Design review of an antibody Fv against PhnG

The starting design is an antibody Fv of 227 residues, modelled against the phosphonate C-P lyase system protein PhnG from Bacillota, or possibly one domain of it.

Target: MRRRERTEILIQGSEDIAKEFAKEIAMKYKVTVIQKPESALVLLKTRETAKKSLFYLGEMLVTECTVQIQDSIGIGIVKGHREELAQSLAIIDAAYQADLGETRLWSHALENEKKNIQKNLQELNRSILRTKVNFETMDVQ

Starting design: VH: QVKLVESGGGVVQPGRSLRLSCEASGFDLSGYLTHWVRQAPGKGLEWVAVISGVLNLKYYADSVKGRFTISRDNSKNTVFMQMDSLRAEDTAVYYCHRETGGGGGYSDYWGQGTLVTVSS VL: DIQMTQSPSTLSASVGDRVTITCRASQSISSKLAWYQQKAGKAPKLLIYKASSLESGVPSRFSGSGSETDFTLTISSLQPDDVATYYCQQNKDAALTFGQGTKVEIK

Modelled complex:
């Protein structure tokens, strides 16, 4: 499971999963906070299809956190004011970078959560009979 | 100083149940992944199940899923495996194995094994 | 599941010979491979972790190499104490899949 996919599952799934994984690591390993959870703004942009030019849609508030476990750095970034989740994501990321044994069991749990997210999305789509609005996020500066 | 001791093996008829225990000393089970690995007579090693030390995440080999249950009691520093609906192919020596963590020095610990024989 | 294919099944060599055992994973496991030694009637003993790292107390005549899908355990000079069955094991997944084993004997 790749880093981006893992992070998407943790954000889109139950918040308690990320918090419990981070708590397991924090109970066993020394977690050094390099950057405390802090708010930041990122620039949203999209591509105009006809001319392939970039359009800026605005700014998105994120919370970001950086931690270290042993010699490995972990980074957590999440939309909104979500300090606890950002820190949990950073701890999880550092645990994967350090190749801690716990992460292999987490990967199994995340595969199951991915299936649950997909199932819920399909059920929602079947219940919606109206037009959807699709958005793309291209890059962040 | 670190030690794992399995117990609870024996001779049983097919369809019966057994409960294996793995008692740890010299370390807390909550810090490690604990596995059951079995070896049928004259055969190779086969992984059976794992339990995480804190979250009680549990995974099973397909051959035992639905019949075996791994569990832990931290107050007794013991991992259990409840084996239901036993079959002849479950006959094996069952080892408790502490997986080496990623947190420092590597160490690998196995118990002595406990024999389970399933026969008529 | 990640399948581990080990060869040969049985190997017979003289004391002092160089012995090579191979292990192939059905998909890339990076370097997440261990080698175990098991003597008759005993629990397995870790020799090599992370494909090439020698476990503490293991004689330096043992070495491991390889990555991704193809791995090798080498005994540079076979000794009588090395008569055992050897297993490779992947630890990329939660399920710790083992090779079929290689029985090493002295001629």
């Amino acid at each position: 499971m790749r880093r981006r996919e893992r992070t998407e599952i943790l954000i889109q799934g139950s918040e308690d999963i990320a918090k419990e994984f981070a708590k397991e690591i924090a109970m066993k390993y020394k977690v050094t906070v390099i950057q405390k959870p802090e708010s930041a703004l990122v620039l949203l942009k999209t591509r105009e299809t006809a001319k392939k030019s970039l359009f800026y849609l605005g700014e998105m508030l994120v919370t970001e956190c950086t931690v270290q476990i042993q010699d490995s750095i972990g980074i957590g970034i999440v939309k909104g004011h979500r300090e606890e989740l950002a820190q949990s994501l950073a701890i999880i990321d550092a645990a994967y970078q350090a190749d801690l044994g716990e992460t292999r069991l987490w990967s199994h749990a995340l595969e199951n959560e991915k299936k649950n997210i997909q199932k819920n999305l399909q059920e929602l789509n079947r219940s919606i009979l109206r037009t959807k609005v699709n958005f793309e996020t291209m890059d962040v500066q | 100083q670190v030690k794992l001791v399995e117990s609870g093996g024996g001779v049983v008829q097919p369809g019966r149940s057994l409960r294996l225990s793995c008692e740890a000393s010299g370390f807390d089970l909550s810090g490690y992944l604990t596995h059951w690995v079995r070896q049928a007579p004259g055969k190779g090693l086969e992984w059976v199940a794992v339990i995480s030390g804190v979250l009680n995440l549990k995974y099973y080999a397909d051959s035992v899923k639905g019949r075996f249950t791994i569990s832990r009691d931290n107050s007794k520093n013991t991992v259990f495996m409840q084996m239901d609906s036993l079959r002849a192919e479950d006959t094996a020596v069952y080892y408790c194995h502490r997986e080496t963590g990623g947190g420092g020095g590597y160490s690998d610990y196995w118990g002595q094994g406990t024999l389970v024989t399933v026969s008529s | 599941d990640i399948q581990m294919t080990q060869s040969p099944s049985t190997l017979s060599a003289s004391v002092g010979d160089r012995v090579t055992i191979t292990c192939r994973a059905s998909q890339s496991i990076s370097s997440k491979l261990a080698w175990y030694q098991q003597k008759a009637g005993k629990a397995p003993k870790l020799l090599i972790y992370k494909a090439s790292s020698l476990e503490s107390g293991v004689p330096s005549r043992f070495s491991g190499s390889g990555s991704e899908t193809d791995f090798t355990l080498t005994i540079s000079s076979l000794q009588p104490d090395d008569v055992a069955t050897y297993y490779c094991q992947q630890n990329k997944d939660a399920a710790l899949t083992f090779g079929q084993g290689t029985k090493v004997e002295i001629k």

Numbering runs sequentially along each chain, without an antibody scheme. The Fv sits across two helical stretches of the target. Heavy-chain CDR-H2 lies against target Glu20, Phe21 and Glu24, while heavy-chain Leu33, Val50, Leu57 and Tyr59 and light-chain Ala94 gather around target Leu105. Salt bridges join heavy-chain Glu99 to target Arg104 and light-chain Lys32 to target Asp99.

All structures here are computed, and every statement about binding rests on a prediction rather than a measurement. Each variant is built on and compared with the incumbent, the best design so far.

The first variant puts tryptophan in place of heavy-chain Glu99, the salt-bridge partner of target Arg104. It ranks lower, and its position on the target is uncertain. Lost charge pairing, added bulk or both could be responsible.

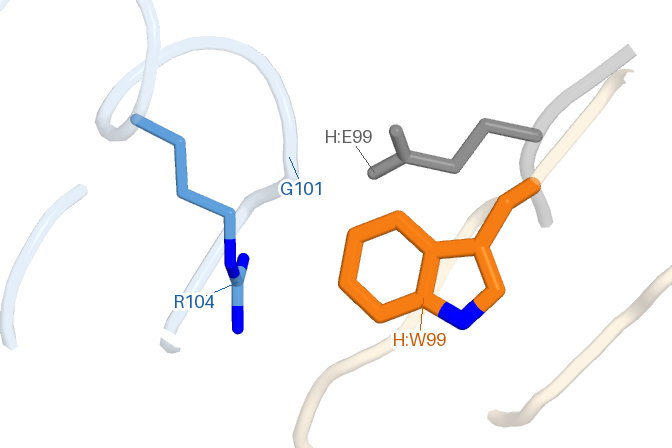
Tryptophan in place of heavy-chain Glu99 near target Gly101 and Arg104, with the old side chain gray, the new one orange and target residues blue. Each close-up shows one of several predicted models, with close polar atoms joined by dashes; the discussion ignores those that don't recur across predictions.

Next come histidine in place of heavy-chain Gly31, isoleucine in place of heavy-chain Tyr59 and leucine in place of light-chain Asp93. The glycine grazes target Lys28 and Glu102, the tyrosine hydrogen-bonds to the backbone of target Leu105 and lies against Leu105 and His108, and the aspartate's backbone bonds to target Arg104. The rank is essentially unchanged. The histidine's backbone bonds to Lys28, the isoleucine keeps only His108, and the leucine preserves the Arg104 bond, which needs no particular side chain.

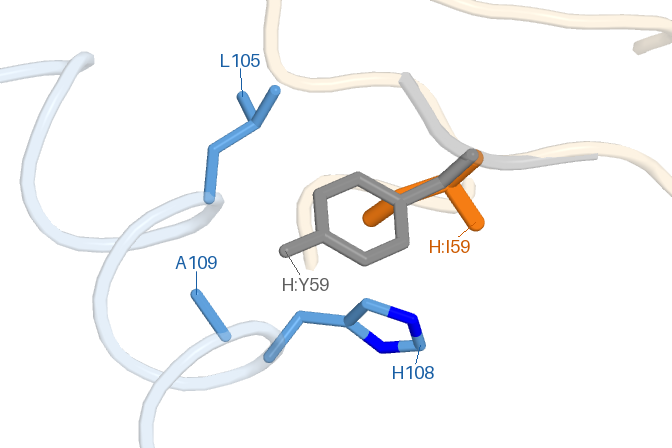
Isoleucine in place of heavy-chain Tyr59, with target Leu105, His108 and Ala109.

Another variant has arginine in place of heavy-chain Ser52 and Leu55, asparagine in place of light-chain Asp93 and glutamate in place of light-chain Ala94. The serine skims target Glu24 and Leu105, the leucine covers target Glu20, Phe21 and Glu24, the aspartate makes its backbone bond, and the alanine touches Leu105. Predicted binding is weaker, with no reliable placement. Charges beside the greasy Leu105 may be costly, though no swap is isolated.

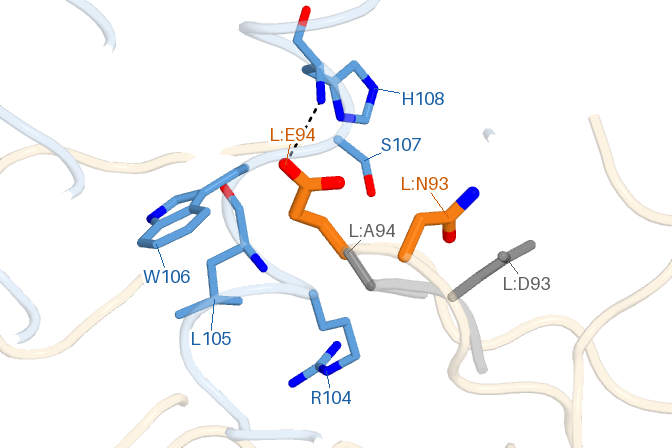
Glutamate in place of light-chain Ala94 and asparagine in place of light-chain Asp93, with target Arg104 through His108.

Tryptophan then goes in place of heavy-chain Gly31, Leu33 and Glu99, and valine in place of heavy-chain Leu57. Besides the Lys28 and Arg104 partners already described, this alters Leu33, which rests on target Gly101 and Leu105, and Leu57, which rests on target Leu105 and Trp106. The predicted loss is large and the pose is unresolved. The Glu99 swap ranks lower even alone, and the extra rings may add crowding.

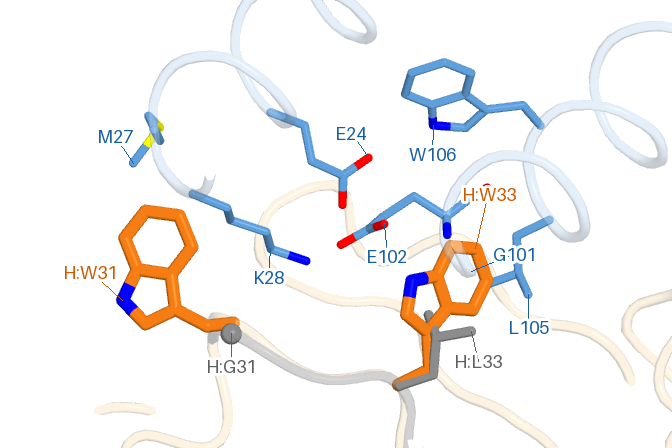
Tryptophan in place of heavy-chain Leu33 and Gly31, laid onto the earlier design's pose near target Lys28, Gly101 and Leu105.

The following variant combines phenylalanine in place of heavy-chain Tyr59, leucine in place of heavy-chain Gly103 and arginine in place of heavy-chain Gly104. The tyrosine meets target Leu105 and His108, Gly103 brushes target Gln70 and Leu100, and Gly104 has no lasting partner. It is predicted to bind worse. No dependable structure emerges to explain why, although replacing glycines can restrict a loop's shape.

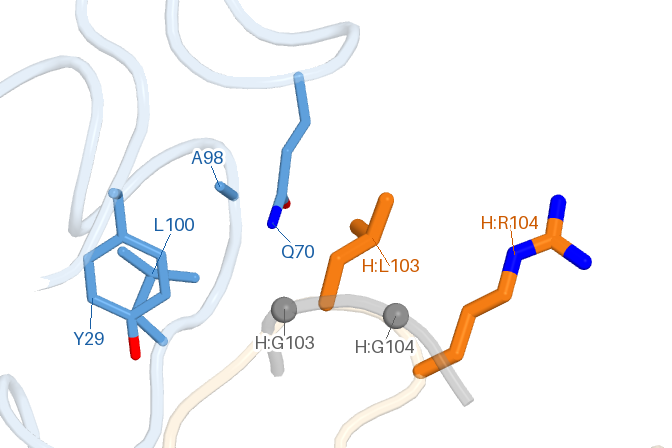
Leucine and arginine in place of heavy-chain Gly103 and Gly104, with target Tyr29, Gln70, Ala98 and Leu100.

Aspartate in place of heavy-chain Tyr59, alone, removes the ring that lies against target Leu105 and His108. This variant ranks lower and cannot be placed with confidence. A short, charged side chain probably covers that surface poorly.

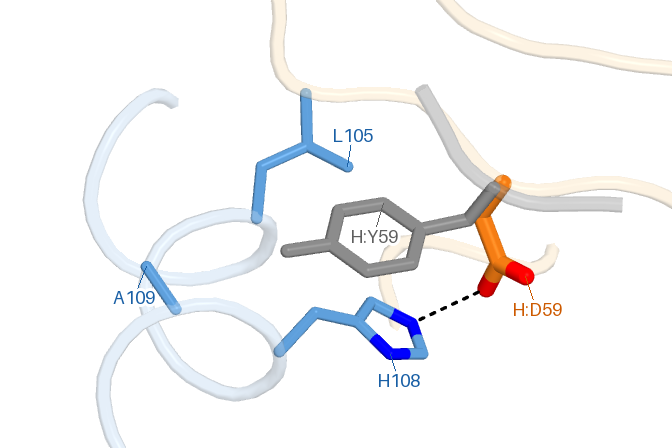
Aspartate in place of heavy-chain Tyr59, with target Leu105, His108 and Ala109.

Phenylalanine in place of the same tyrosine removes only the hydroxyl, its link to the backbone of target Leu105. Predicted binding holds level. The ring still meets Leu105 and His108, suggesting that nonpolar bulk matters more here than the hydrogen bond.

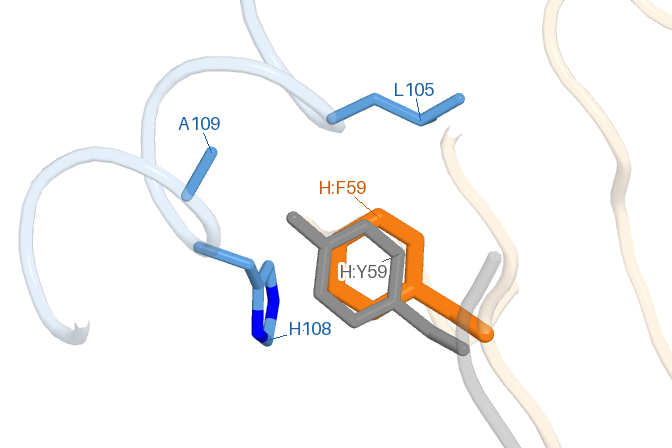
Phenylalanine in place of heavy-chain Tyr59, with target Leu105, His108 and Ala109.

Next are tyrosine in place of heavy-chain Leu33, aspartate in place of heavy-chain Leu55, arginine in place of heavy-chain Gly104 and isoleucine in place of light-chain Leu96. Leu33 touches target Gly101 and Leu105, Leu55 covers the patch around target Phe21, Gly104 is free, and Leu96 grazes target Arg104. The variant ranks about level with the incumbent. The tyrosine meets target Glu102 and Leu105, the aspartate sits near the like-charged target Glu24, and the other new residues only skim Arg104. Light-chain Asp93 trades its Arg104 bond for one to target His108, so benefits and costs may cancel.

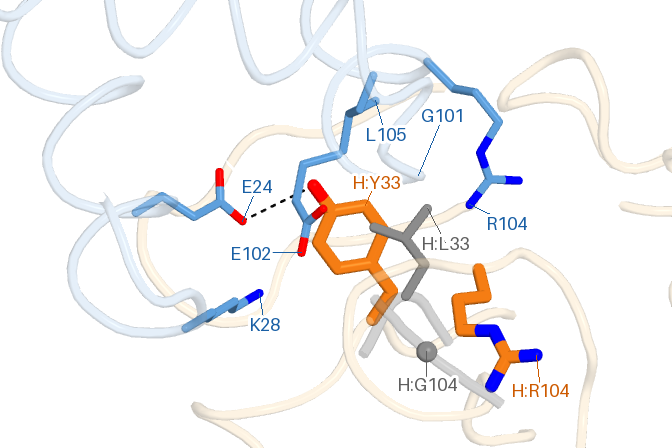
Tyrosine in place of heavy-chain Leu33 and arginine in place of heavy-chain Gly104, with target Glu102, Arg104 and Leu105.

A further variant has glutamate, leucine and tyrosine in place of heavy-chain Gly53, Gly102 and Gly103 respectively, plus glutamine in place of light-chain Ala94. Gly53 lightly touches target Glu24, the other glycines brush target Gln70 and Leu100, and the alanine meets target Leu105. It ranks far lower, without a trustworthy pose. Charge repulsion, stiffer loops and crowding at Leu105 are all plausible causes.

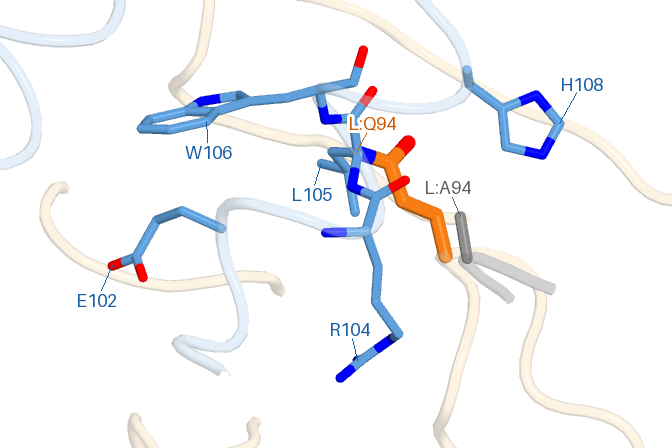
Glutamine in place of light-chain Ala94, laid onto the earlier design's pose near target Arg104, Leu105 and His108.

Methionine in place of heavy-chain Leu57 changes a residue resting on target Leu105 and Trp106. There is no clear predicted gain or loss. Methionine keeps those contacts and reaches target Phe21, so either hydrophobic side chain seems to serve.

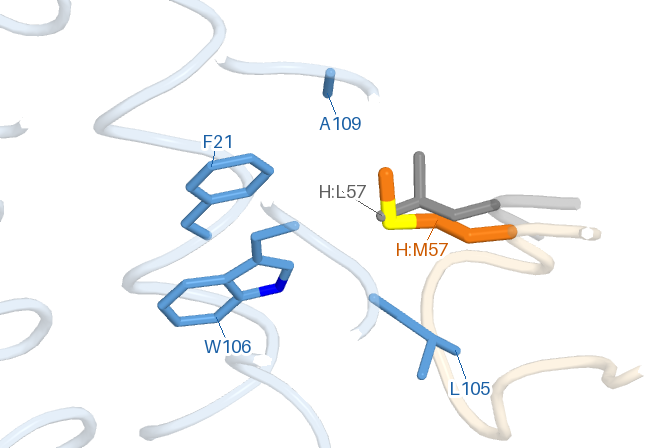
Methionine in place of heavy-chain Leu57, with target Phe21, Leu105, Trp106 and Ala109.

Methionine is also tried in place of heavy-chain Gly101, which has no consistent target contact. This variant is predicted to bind more tightly and becomes the incumbent. The new side chain lies against target Tyr29, probably burying surface that glycine cannot reach.

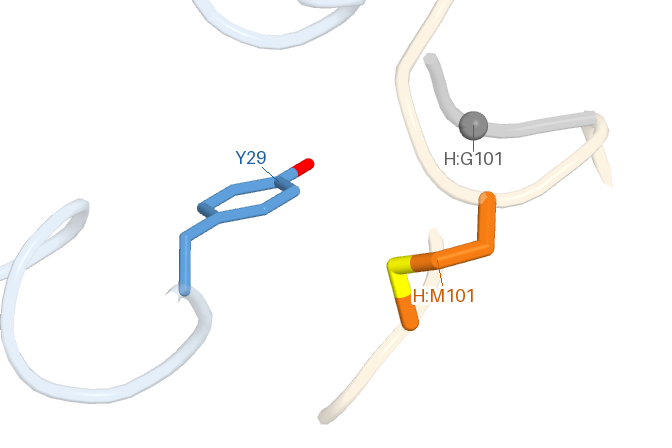
Methionine in place of heavy-chain Gly101, with target Tyr29.

Onto that design go leucine in place of heavy-chain Gly31, glutamine in place of heavy-chain Val54, threonine in place of heavy-chain Gly102 and tyrosine in place of light-chain Asn91. Here the valine touches target Glu24, Met27 and Lys28, while Gly31 only grazes target Lys28, Gly102 the area around target Tyr29, and Asn91 target Arg104. The result ranks higher, and all these swaps carry forward. The leucine's backbone bonds to Lys28, the glutamine rests on Met27, and the threonine and tyrosine make only glancing contact. Light-chain Asp93 gains a bond to target His108 and light-chain Ala94 meets target Leu105, while heavy-chain Met101 leaves Tyr29. The gain may reflect a general reseating.

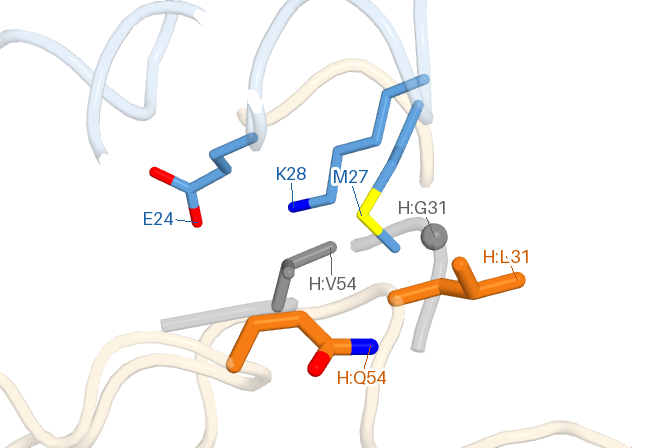
Glutamine in place of heavy-chain Val54 and leucine in place of heavy-chain Gly31, with target Glu24, Met27 and Lys28.

The next set is threonine in place of heavy-chain Leu55, aspartate in place of heavy-chain Thr100 and arginine in place of heavy-chain Gly103. The leucine covers target Glu20, Phe21 and Glu24, Thr100 has no regular partner, and the glycine skims target Gly101. Predicted binding improves, making this the incumbent. Thr55 keeps Glu20 and Glu24, and Asp100 forms a salt bridge with target Lys28 despite the nearby target Glu102. Arg103 hydrogen-bonds to target Ser72 and the backbone of target Gln97 and lies against target Ala98. These new polar links are a likely cause, though their shares are unknown.

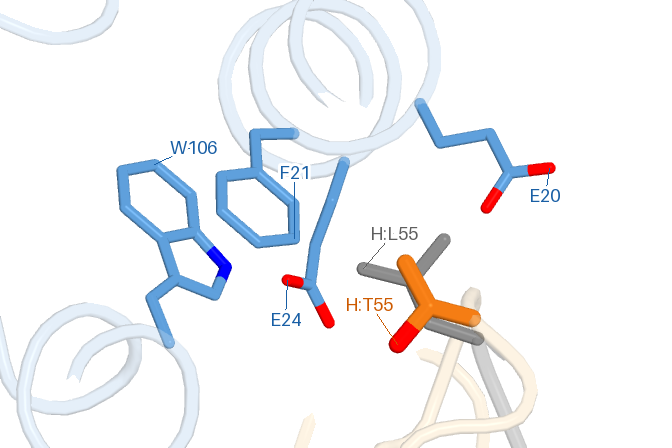
Threonine in place of heavy-chain Leu55, with target Glu20, Phe21, Glu24 and Trp106.

Then come tryptophan in place of heavy-chain Leu33, histidine in place of heavy-chain Gln54, asparagine in place of heavy-chain Thr55 and valine in place of heavy-chain Arg103. In that order, the old residues engage target Leu105, Glu24 and Met27, Glu20 and Glu24, and the Ser72 region. The variant is predicted to bind far more weakly. The tryptophan spreads over target Gly101, Glu102, Arg104 and Leu105, the histidine meets target Lys23 and Met27, and the asparagine bonds to Glu24. However, the valine holds nothing, heavy-chain Asp100 loses its salt bridge, and heavy-chain Leu57 leaves target Trp106. Wider packing apparently fails to offset these losses.

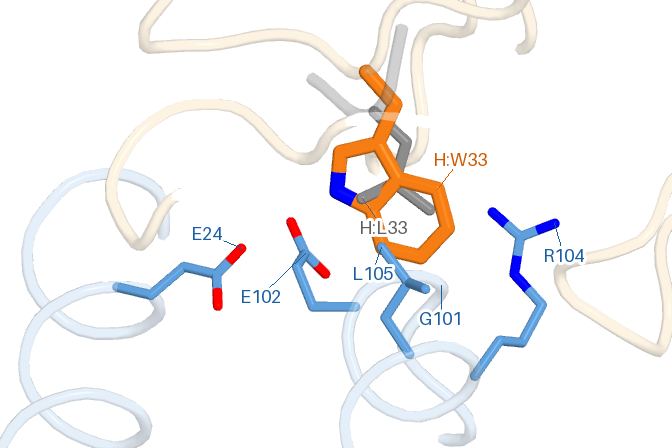
Tryptophan in place of heavy-chain Leu33, with target Glu24, Gly101, Glu102, Arg104 and Leu105.

Valine in place of heavy-chain Gln54 restores the starting residue where glutamine touches target Glu24 and Met27. It ranks lower. Valine keeps the same partners and heavy-chain Ser52 gains a bond to Glu24, but heavy-chain Leu31 and Asp100 lose their side-chain contacts with target Lys28, and heavy-chain Leu33 leaves target Leu105. Glutamine may therefore help by positioning the neighbouring loops.

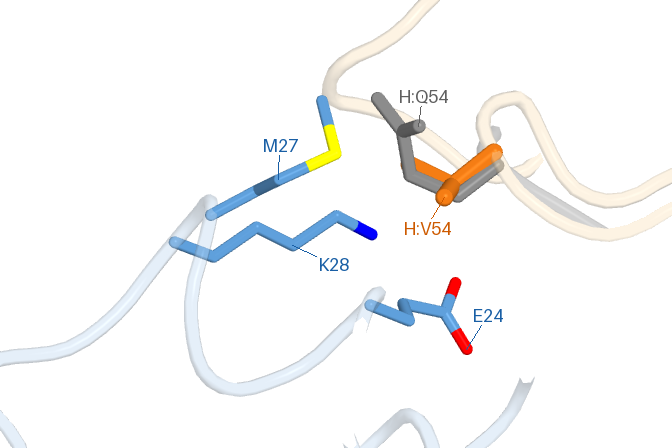
Valine in place of heavy-chain Gln54, with target Glu24, Met27 and Lys28.

The incumbent stands as the best design overall. It ranks far higher than the start, with a confidently modelled interface, and carries heavy-chain Leu31, Gln54, Thr55, Asp100, Met101, Thr102 and Arg103 with light-chain Tyr91.

Final design: VH: QVKLVESGGGVVQPGRSLRLSCEASGFDLSLYLTHWVRQAPGKGLEWVAVISGQTNLKYYADSVKGRFTISRDNSKNTVFMQMDSLRAEDTAVYYCHREDMTRGGYSDYWGQGTLVTVSS VL: DIQMTQSPSTLSASVGDRVTITCRASQSISSKLAWYQQKAGKAPKLLIYKASSLESGVPSRFSGSGSETDFTLTISSLQPDDVATYYCQQYKDAALTFGQGTKVEIK

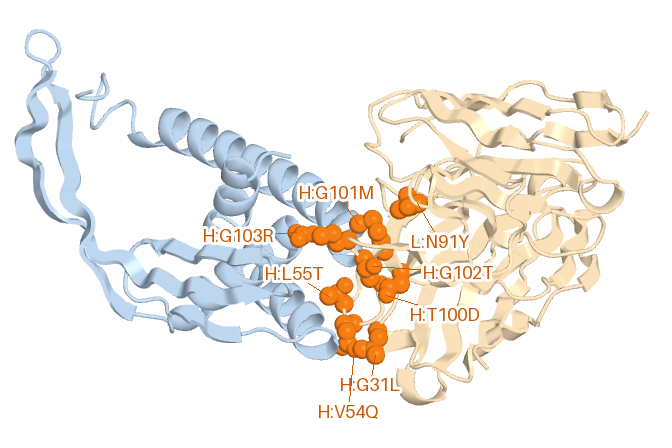
The whole final complex, with the target pale blue, the binder pale orange and side chains that differ from the start as orange spheres.

The predictions favor a nonpolar cover over target Leu105, Trp106 and His108, supplied by heavy-chain Leu33, Val50, Leu57 and Tyr59 and light-chain Ala94. Methionine serves equally at heavy-chain 57, as does phenylalanine at heavy-chain 59. Around that core they favor complementary charges: heavy-chain Glu99 for target Arg104, heavy-chain Asp100 for target Lys28 and light-chain Lys32 for target Asp99, though only Glu99 is tested alone. Single swaps also support glutamine at heavy-chain 54 and methionine at heavy-chain 101, which finally lies against target Asp99, Gly101 and Arg104. Heavy-chain Arg103, reaching toward target Ser72 and Gln97, belongs to a favored combination.

The clearest things to avoid are tryptophan at heavy-chain 99 and aspartate at heavy-chain 59. Tryptophan at heavy-chain 33, hydrophobic side chains at heavy-chain 103 and larger polar ones at light-chain 94 also warrant caution, although they appear only alongside other swaps in lower-ranking variants.